The target is a DUF4031 domain-containing protein from Actinomycetes.

Target sequence: MTVYVDNARIPARVGRHATTWSHLFADTQDELHAFAARLGLRRSWFQDPVKIGKPFKARPGSRAAENWHYDVTESKRAQAVRLGAVEVSWRDAVAIINARYQAGQGAESEMEKQA

Starting antibody Fv, numbered sequentially along each chain: VH: DVQLQESGPSLVKPSQTLSLTCSVTGDSINNYAWSWIRKFPGNRLEYMGYVDFLGSTYYNPSLKSRISITRDTSKNQYYLDLNSVTTEDTATYYCANINLNYWGQGTLVTVSA VL: DIVLTQSPATLSVTPGNSVSLSCRASQSIYSLLHWYQQKSHESPRLLIKYASELVSGIPSRFSGSGSGTDFTLSINSVETEDFGMYFCQQRLRPLSTFGGGTKLEIK

The predicted pose of the binder on its target:
Amino acid sequence: MTVYVDNARIPARVGRHATTWSHLFADTQDELHAFAARLGLRRSWFQDPVKIGKPFKARPGSRAAENWHYDVTESKRAQAVRLGAVEVSWRDAVAIINARYQAGQGAESEMEKQA
Amino acid sequence: DVQLQESGPSLVKPSQTLSLTCSVTGDSINNYAWSWIRKFPGNRLEYMGYVDFLGSTYYNPSLKSRISITRDTSKNQYYLDLNSVTTEDTATYYCANINLNYWGQGTLVTVSA
Amino acid sequence: DIVLTQSPATLSVTPGNSVSLSCRASQSIYSLLHWYQQKSHESPRLLIKYASELVSGIPSRFSGSGSGTDFTLSINSVETEDFGMYFCQQRLRPLSTFGGGTKLEIK
């Protein structure tokens, strides 16, 4: 439903240029991948905490596993916003992901009851 | 500096299609997503829908059977078509970017027999 | 979907006094709320973004507060140019919604 970009702006270099990284994320991975493709981001740039650890991979099903995203430079962040990504503070990003994680925990419990 | 201007008829008869044009200057429409908003006589605002830079459209569910938003990148314009209008569609129509920080001046469209 | 309820519908004030306008969301929208002013015969003007961030060029007598579901726009020492309509808008979803508006008028 919704794609978000935070305001982390972590200092970084891309080639010889100083820039910042912010995080592009969404309500679902499918929405994120579709939007990222429209931005011209490569699928291989996707950051999946279960598959990519720094320093450690997140355990599947954990809250940390929900931190999947693309990193965007300031230029790509601005493009994402112009194209409809919702700007969020870092604190709101954490709250949104927490709420999604907790909703998933409830859905798993309901499926177990029905099985 | 992005500037927007609505144009089109000010009077439309019931059952016809309301068609408006938004002309954009100062930047390419390919760099933004674009919205239509309307304000009813009672000062209520309604977000009608938007078109993204690739031409994909997203409509208010209350309008989606009647609304079409299109664009022409060669003219740097985007358009609103609202089908089967009634007097309830009388409003001031605005074009704006999706972030709503650039707005046109608005155009009053009256639907009357 | 997300409903924004603005109150009061009309607020009468003598210039120089301070006022607060309310916007309440039907579900949490975090801090993803914008405030707009619309004067007669003008297009809406963005005043506050993300609940509390004053837009460049907007007088400092305007301020915003709130998060989650309850939001407030405050105007310290209302001036005659402040009369008009005020709208809140949620930004949690790109297909946005507006509140019903508050009319600020001279007492």

All structures and binding outcomes here are computed predictions, with no experimental affinity data behind them.

## VL Ser31Tyr

The bottom line on VL Ser31Tyr is much poorer predicted binding than the reference, meaning the best design so far, here the starting Fv. In CDR-L1, Ser31 hydrogen-bonds to target Asp92 through a backbone group. With tyrosine, the complex cannot be placed reliably, so there are no new contacts to interpret. The long phenolic side chain may be hard to fit beside this target helix.

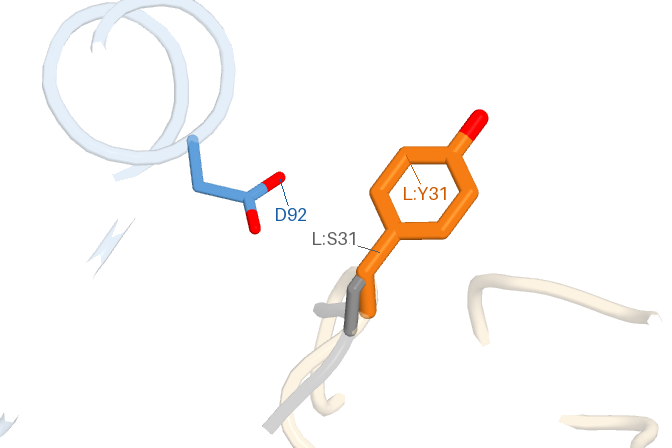
VL Ser31Tyr beside target Asp92, with the old side chain gray, the new one orange and the target's residues blue. Throughout, dashed lines are the polar contacts of just the one model drawn; the text goes by what most predictions agree on, which may be fewer bonds.

## VH Leu54Trp

Per the model, binding after VH Leu54Trp moves downward relative to the reference. Leu54 of CDR-H2 lies against target Arg38, whereas tryptophan meets target Ala34 instead. Elsewhere, VL Arg93 gains a salt bridge to target Asp27. Leucine may suit the aliphatic stem of the arginine better than a broad indole does, and the edit is dropped.

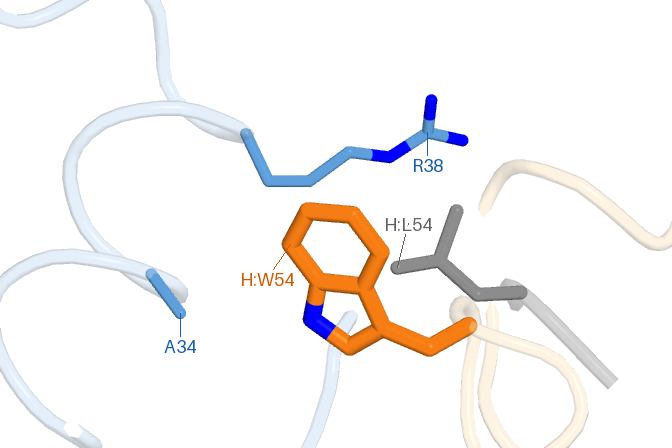
VH Leu54Trp near target Ala34 and Arg38, with the old binder laid onto the new pose.

## VL Leu92Tyr

In terms of predicted binding, VL Leu92Tyr puts the binder on par with the reference. Leu92 of CDR-L3 rests on target Tyr4 and makes a backbone hydrogen bond with target Thr2. Tyrosine keeps the Tyr4 contact and reaches target Ile96 but loses that bond, while VL Arg93 again pairs with target Asp27. The gains and the loss plausibly cancel, and leucine stays.

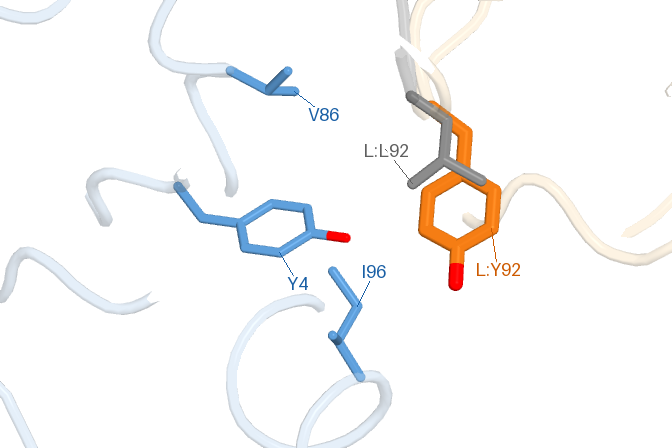
VL Leu92Tyr with target Tyr4, Val86 and Ile96.

## VH Asn99Phe

VH Asn99Phe, when placed in the reference, shifts predicted binding unfavorably. Asn99 of CDR-H3 only grazes target Val81 and Arg82, while phenylalanine presses against both and against target Gly84. VH Tyr32 gains a hydrogen bond to Arg82, but VL Tyr50 loses its bond to target Glu87. The ring may cover backbone groups at the helix end that prefer a polar partner, or nudge the Fv out of position. The edit is discarded.

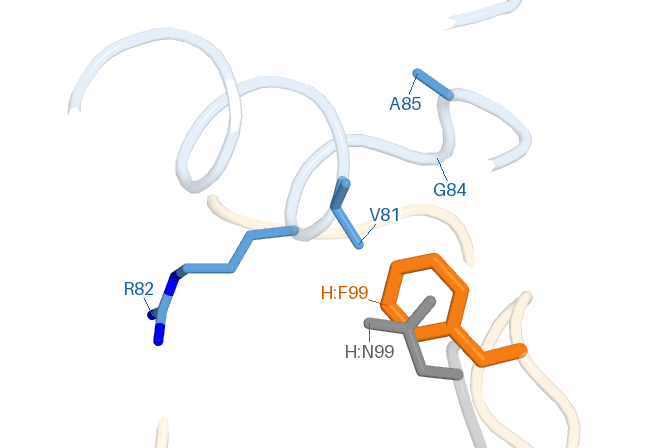
VH Asn99Phe with target Val81, Arg82, Gly84 and Ala85.

## VL Leu32Phe

For VL Leu32Phe, the bottom line is far poorer predicted binding. Leu32 of CDR-L1 sits against Val86 and Val88 on a target strand. Phenylalanine is also hydrophobic, yet the variant yields no trustworthy binding pose. A rigid ring probably fits this space poorly, although no contacts are available to confirm it. The reference is unchanged.

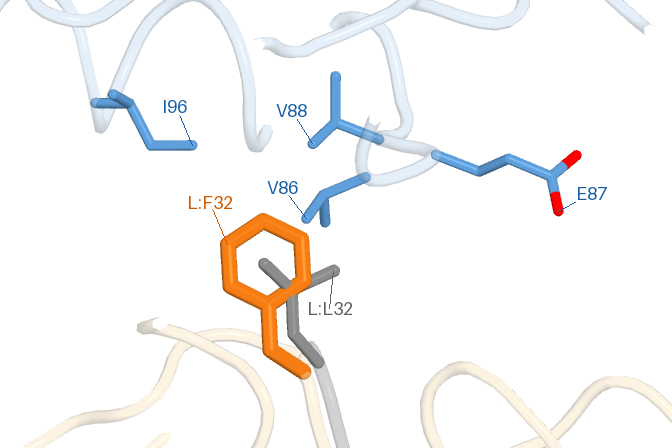
VL Leu32Phe with target Val86, Glu87, Val88 and Ile96.

## VL Ser31His

Per the model, VL Ser31His moves binding neither up nor down. Histidine preserves the backbone hydrogen bond to target Asp92, adds a side-chain bond and leans against the same residue. VL Arg93 also engages target Tyr4 and Asp27, yet these additions bring no predicted advantage, so serine stays. The position evidently tolerates a ring, and the trouble with tyrosine may be its greater length.

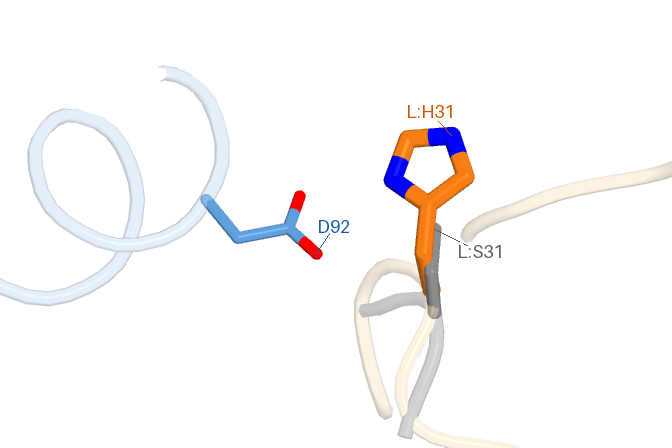
VL Ser31His beside target Asp92.

## VL Leu32Val

In binding the target, VL Leu32Val is predicted to make the binder superior to the reference. Valine keeps leucine's contact with target Val86 and gives up target Val88. In CDR-L3, VL Arg91 gains a hydrogen bond to the backbone of target Gly84, and VL Arg93 gains a hydrogen bond to target Tyr4 and a salt bridge to target Asp27.

A slight resettling of the light chain may be responsible. The Arg93 contacts alone are an unlikely explanation, since they also accompany VL Ser31His. This variant becomes the reference.

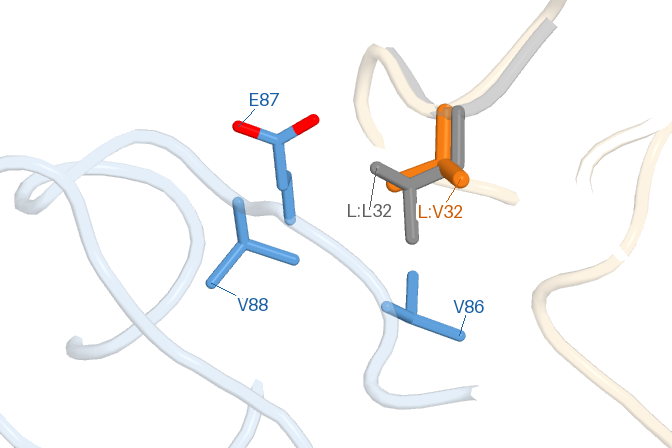
VL Leu32Val with target Val86, Glu87 and Val88.

## VH Phe53Asn

Introduced into the new reference, VH Phe53Asn shifts predicted binding favorably. Phe53 of CDR-H2 touches target Phe35, Arg38 and Leu83, and asparagine retains only Leu83. The lost contacts do not explain the gain, though a small polar amide may sit more comfortably beside the charged Arg38. The edit is carried forward with VL Leu32Val.

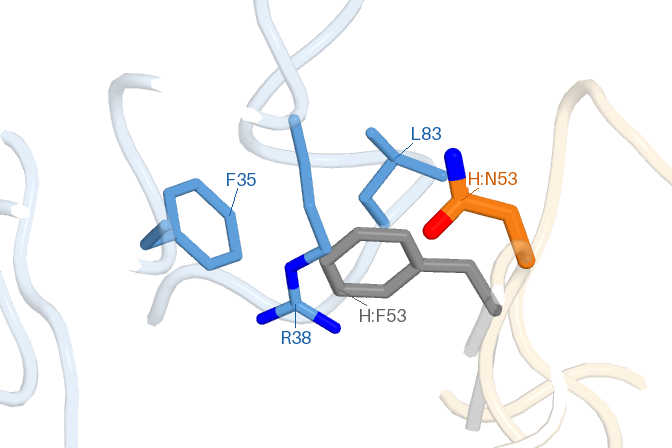
VH Phe53Asn with target Phe35, Arg38 and Leu83.

## VL Val55Leu

The bottom line on VL Val55Leu is that predicted binding is unaffected. Neither valine nor leucine at this CDR-L2 position makes a consistent contact with the target. A conservative exchange away from the interface has little to act on, and valine stays.

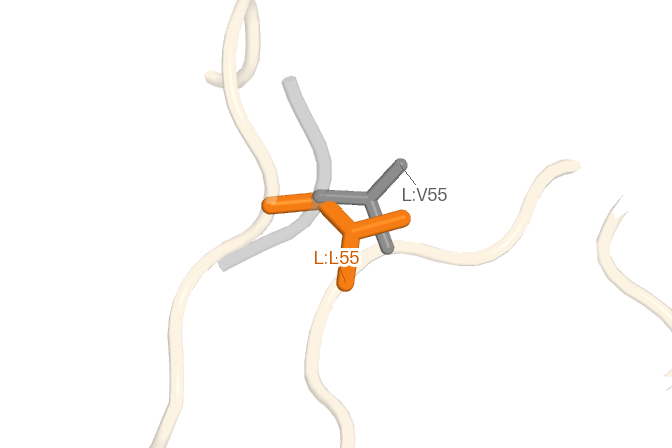
VL Val55Leu, with no target residue close enough to be drawn.

## VH Asn31Arg

Per the model, binding after VH Asn31Arg stays level with the reference. Asn31 of CDR-H1 merely brushes target Arg82 and Leu83. Arginine brings a positive charge close to that of Arg82, but the flexible side chains and surrounding solvent may soften the repulsion. The edit is not adopted.

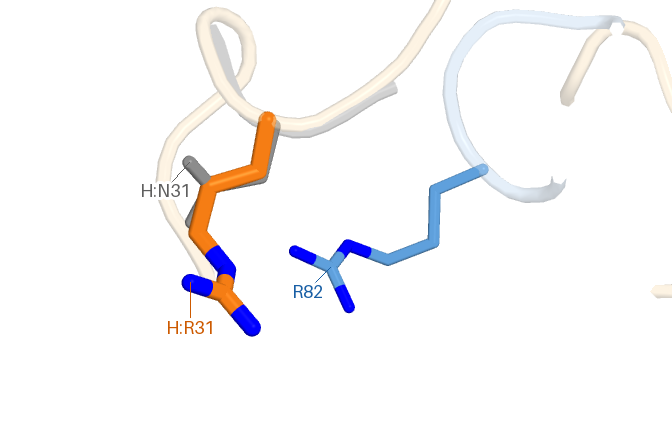
VH Asn31Arg beside target Arg82.

## VH Tyr32Gln

As modelled, VH Tyr32Gln leaves the binder on par with the reference in binding the target. Both tyrosine and glutamine lie along target Arg82, suggesting that this CDR-H1 contact does not require an aromatic ring. Elsewhere, VL Arg91 settles against target Gly84, and VL Ser31 loses its backbone hydrogen bond to target Asp92. Tyrosine is retained.

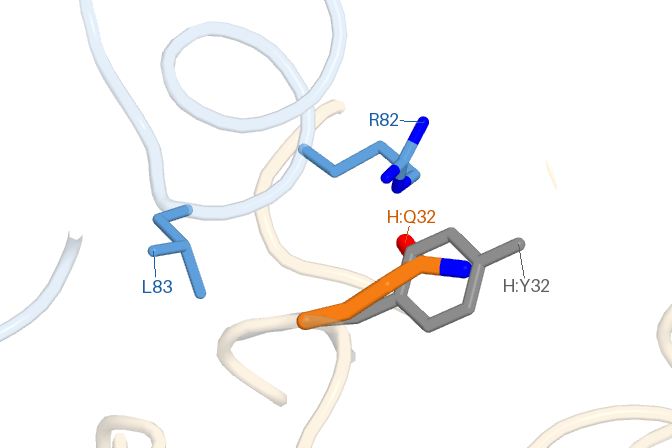
VH Tyr32Gln with target Arg82 and Leu83.

## VL Val32Leu

VL Val32Leu, when placed in the reference, leaves predicted binding where it was. The restored leucine touches target Val86 just as valine does, and VL Tyr50 and VL Arg91 now touch it too. Valine's earlier advantage does not reappear with VH Asn53 present, so it may depend on the rest of the interface. Across these variants, the position appears to accept either aliphatic residue but not phenylalanine. Valine stays.

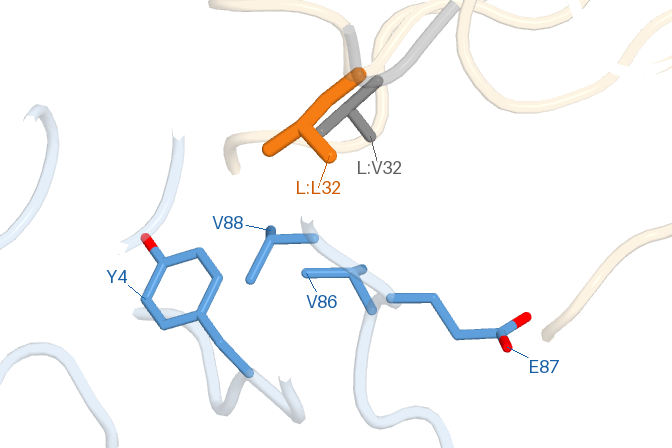
VL Val32Leu with target Tyr4, Val86, Glu87 and Val88.

## VL Tyr50His

With VL Tyr50His, the bottom line is improved predicted binding. Tyr50 of CDR-L2 rests on target Glu87 and hydrogen-bonds to its backbone. Histidine keeps the contact without the bond, and VL Val32 loses touch with target Val86. These losses do not account for the improvement. A compact, polar imidazole may simply be a better neighbor for the acidic side chain. This variant becomes the reference.

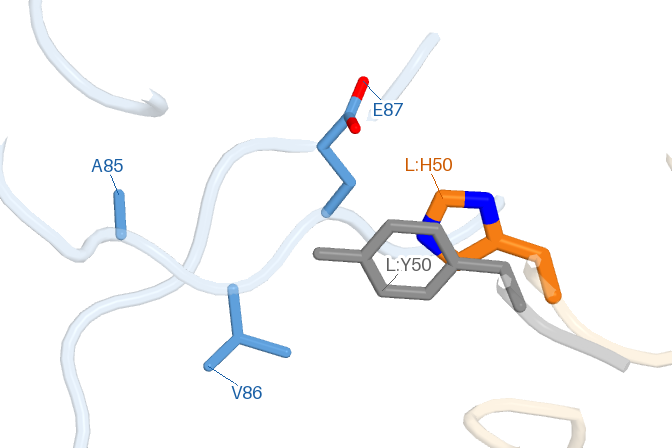
VL Tyr50His with target Ala85, Val86 and Glu87.

## VH Asp52Asn

Per the model, VH Asp52Asn neither raises nor lowers binding. Asp52 of CDR-H2 lies against target Arg38 and forms a salt bridge with it. Asparagine, similar in shape but neutral, keeps the contact and loses the bridge. The ion pair may contribute little once the cost of removing water from its charges is paid. Aspartate is retained.

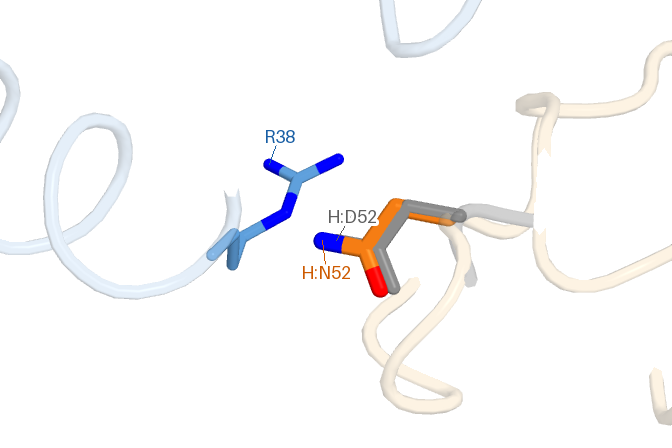
VH Asp52Asn beside target Arg38.

## VH Asn31Arg with VL His50 present

In terms of predicted binding, VH Asn31Arg puts the binder on par with the updated reference. Where asparagine only skims target Arg82 and Leu83, arginine now makes a backbone hydrogen bond with Arg82, while again bringing like charges together. The two effects may offset each other, and asparagine stays.

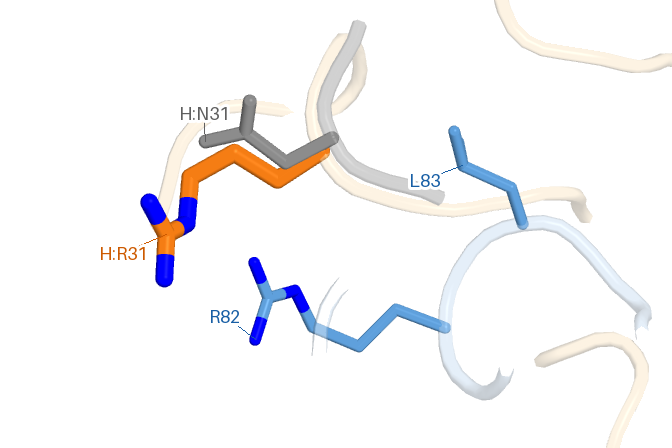
VH Asn31Arg with target Arg82 and Leu83.

## What the predictions favor

The best design carries VL Leu32Val + VH Phe53Asn + VL Tyr50His. Its predicted binding is far better than that of the starting Fv, and its interface is modelled with confidence.

Final sequences: VH: DVQLQESGPSLVKPSQTLSLTCSVTGDSINNYAWSWIRKFPGNRLEYMGYVDNLGSTYYNPSLKSRISITRDTSKNQYYLDLNSVTTEDTATYYCANINLNYWGQGTLVTVSA VL: DIVLTQSPATLSVTPGNSVSLSCRASQSIYSVLHWYQQKSHESPRLLIKHASELVSGIPSRFSGSGSGTDFTLSINSVETEDFGMYFCQQRLRPLSTFGGGTKLEIK

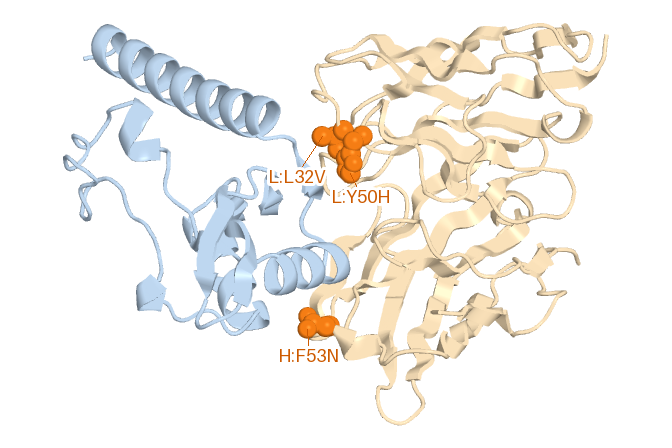
The final complex, with the target pale blue, the binder pale orange and the side chains that differ from the start as orange spheres.

In this model, the heavy chain holds target Arg38 and the stretch from Val81 to Gly84. Around Arg38, the predictions favor aspartate or asparagine at VH 52, leucine at VH 54 and a small polar residue at VH 53, where asparagine now hydrogen-bonds to the arginine while touching target Leu83. Target Arg82 pairs backbone to backbone with VH Ala33 and accepts tyrosine or glutamine at VH 32. VH Ile98 covers Gly84, and VH Asn99 bonds to the backbone of Val81, consistent with a preference for a small polar side chain there.

On the light chain, Tyr30 lies across target Asp92, Ala95 and Ile96, and serine or histidine suits VL 31 beside Asp92. The predictions favor valine or leucine at VL 32, and histidine over tyrosine at VL 50, facing target Glu87. CDR-L3 supplies a largely polar network: Arg91 bonds to the backbone of target Gly84, Leu92 to target Thr2, and Arg93 to target Tyr4 and Asp27, while Pro94 rests on target Met1. Of these CDR-L3 residues only Leu92 is varied, and tyrosine serves about as well.

The edits to avoid are large aromatic replacements, above all tyrosine at VL 31 and phenylalanine at VL 32, but also tryptophan at VH 54 and phenylalanine at VH 99. Arginine at VH 31 offers no predicted benefit. Overall, the predictions favor compact side chains matched to their neighbors, even when that means giving up a contact.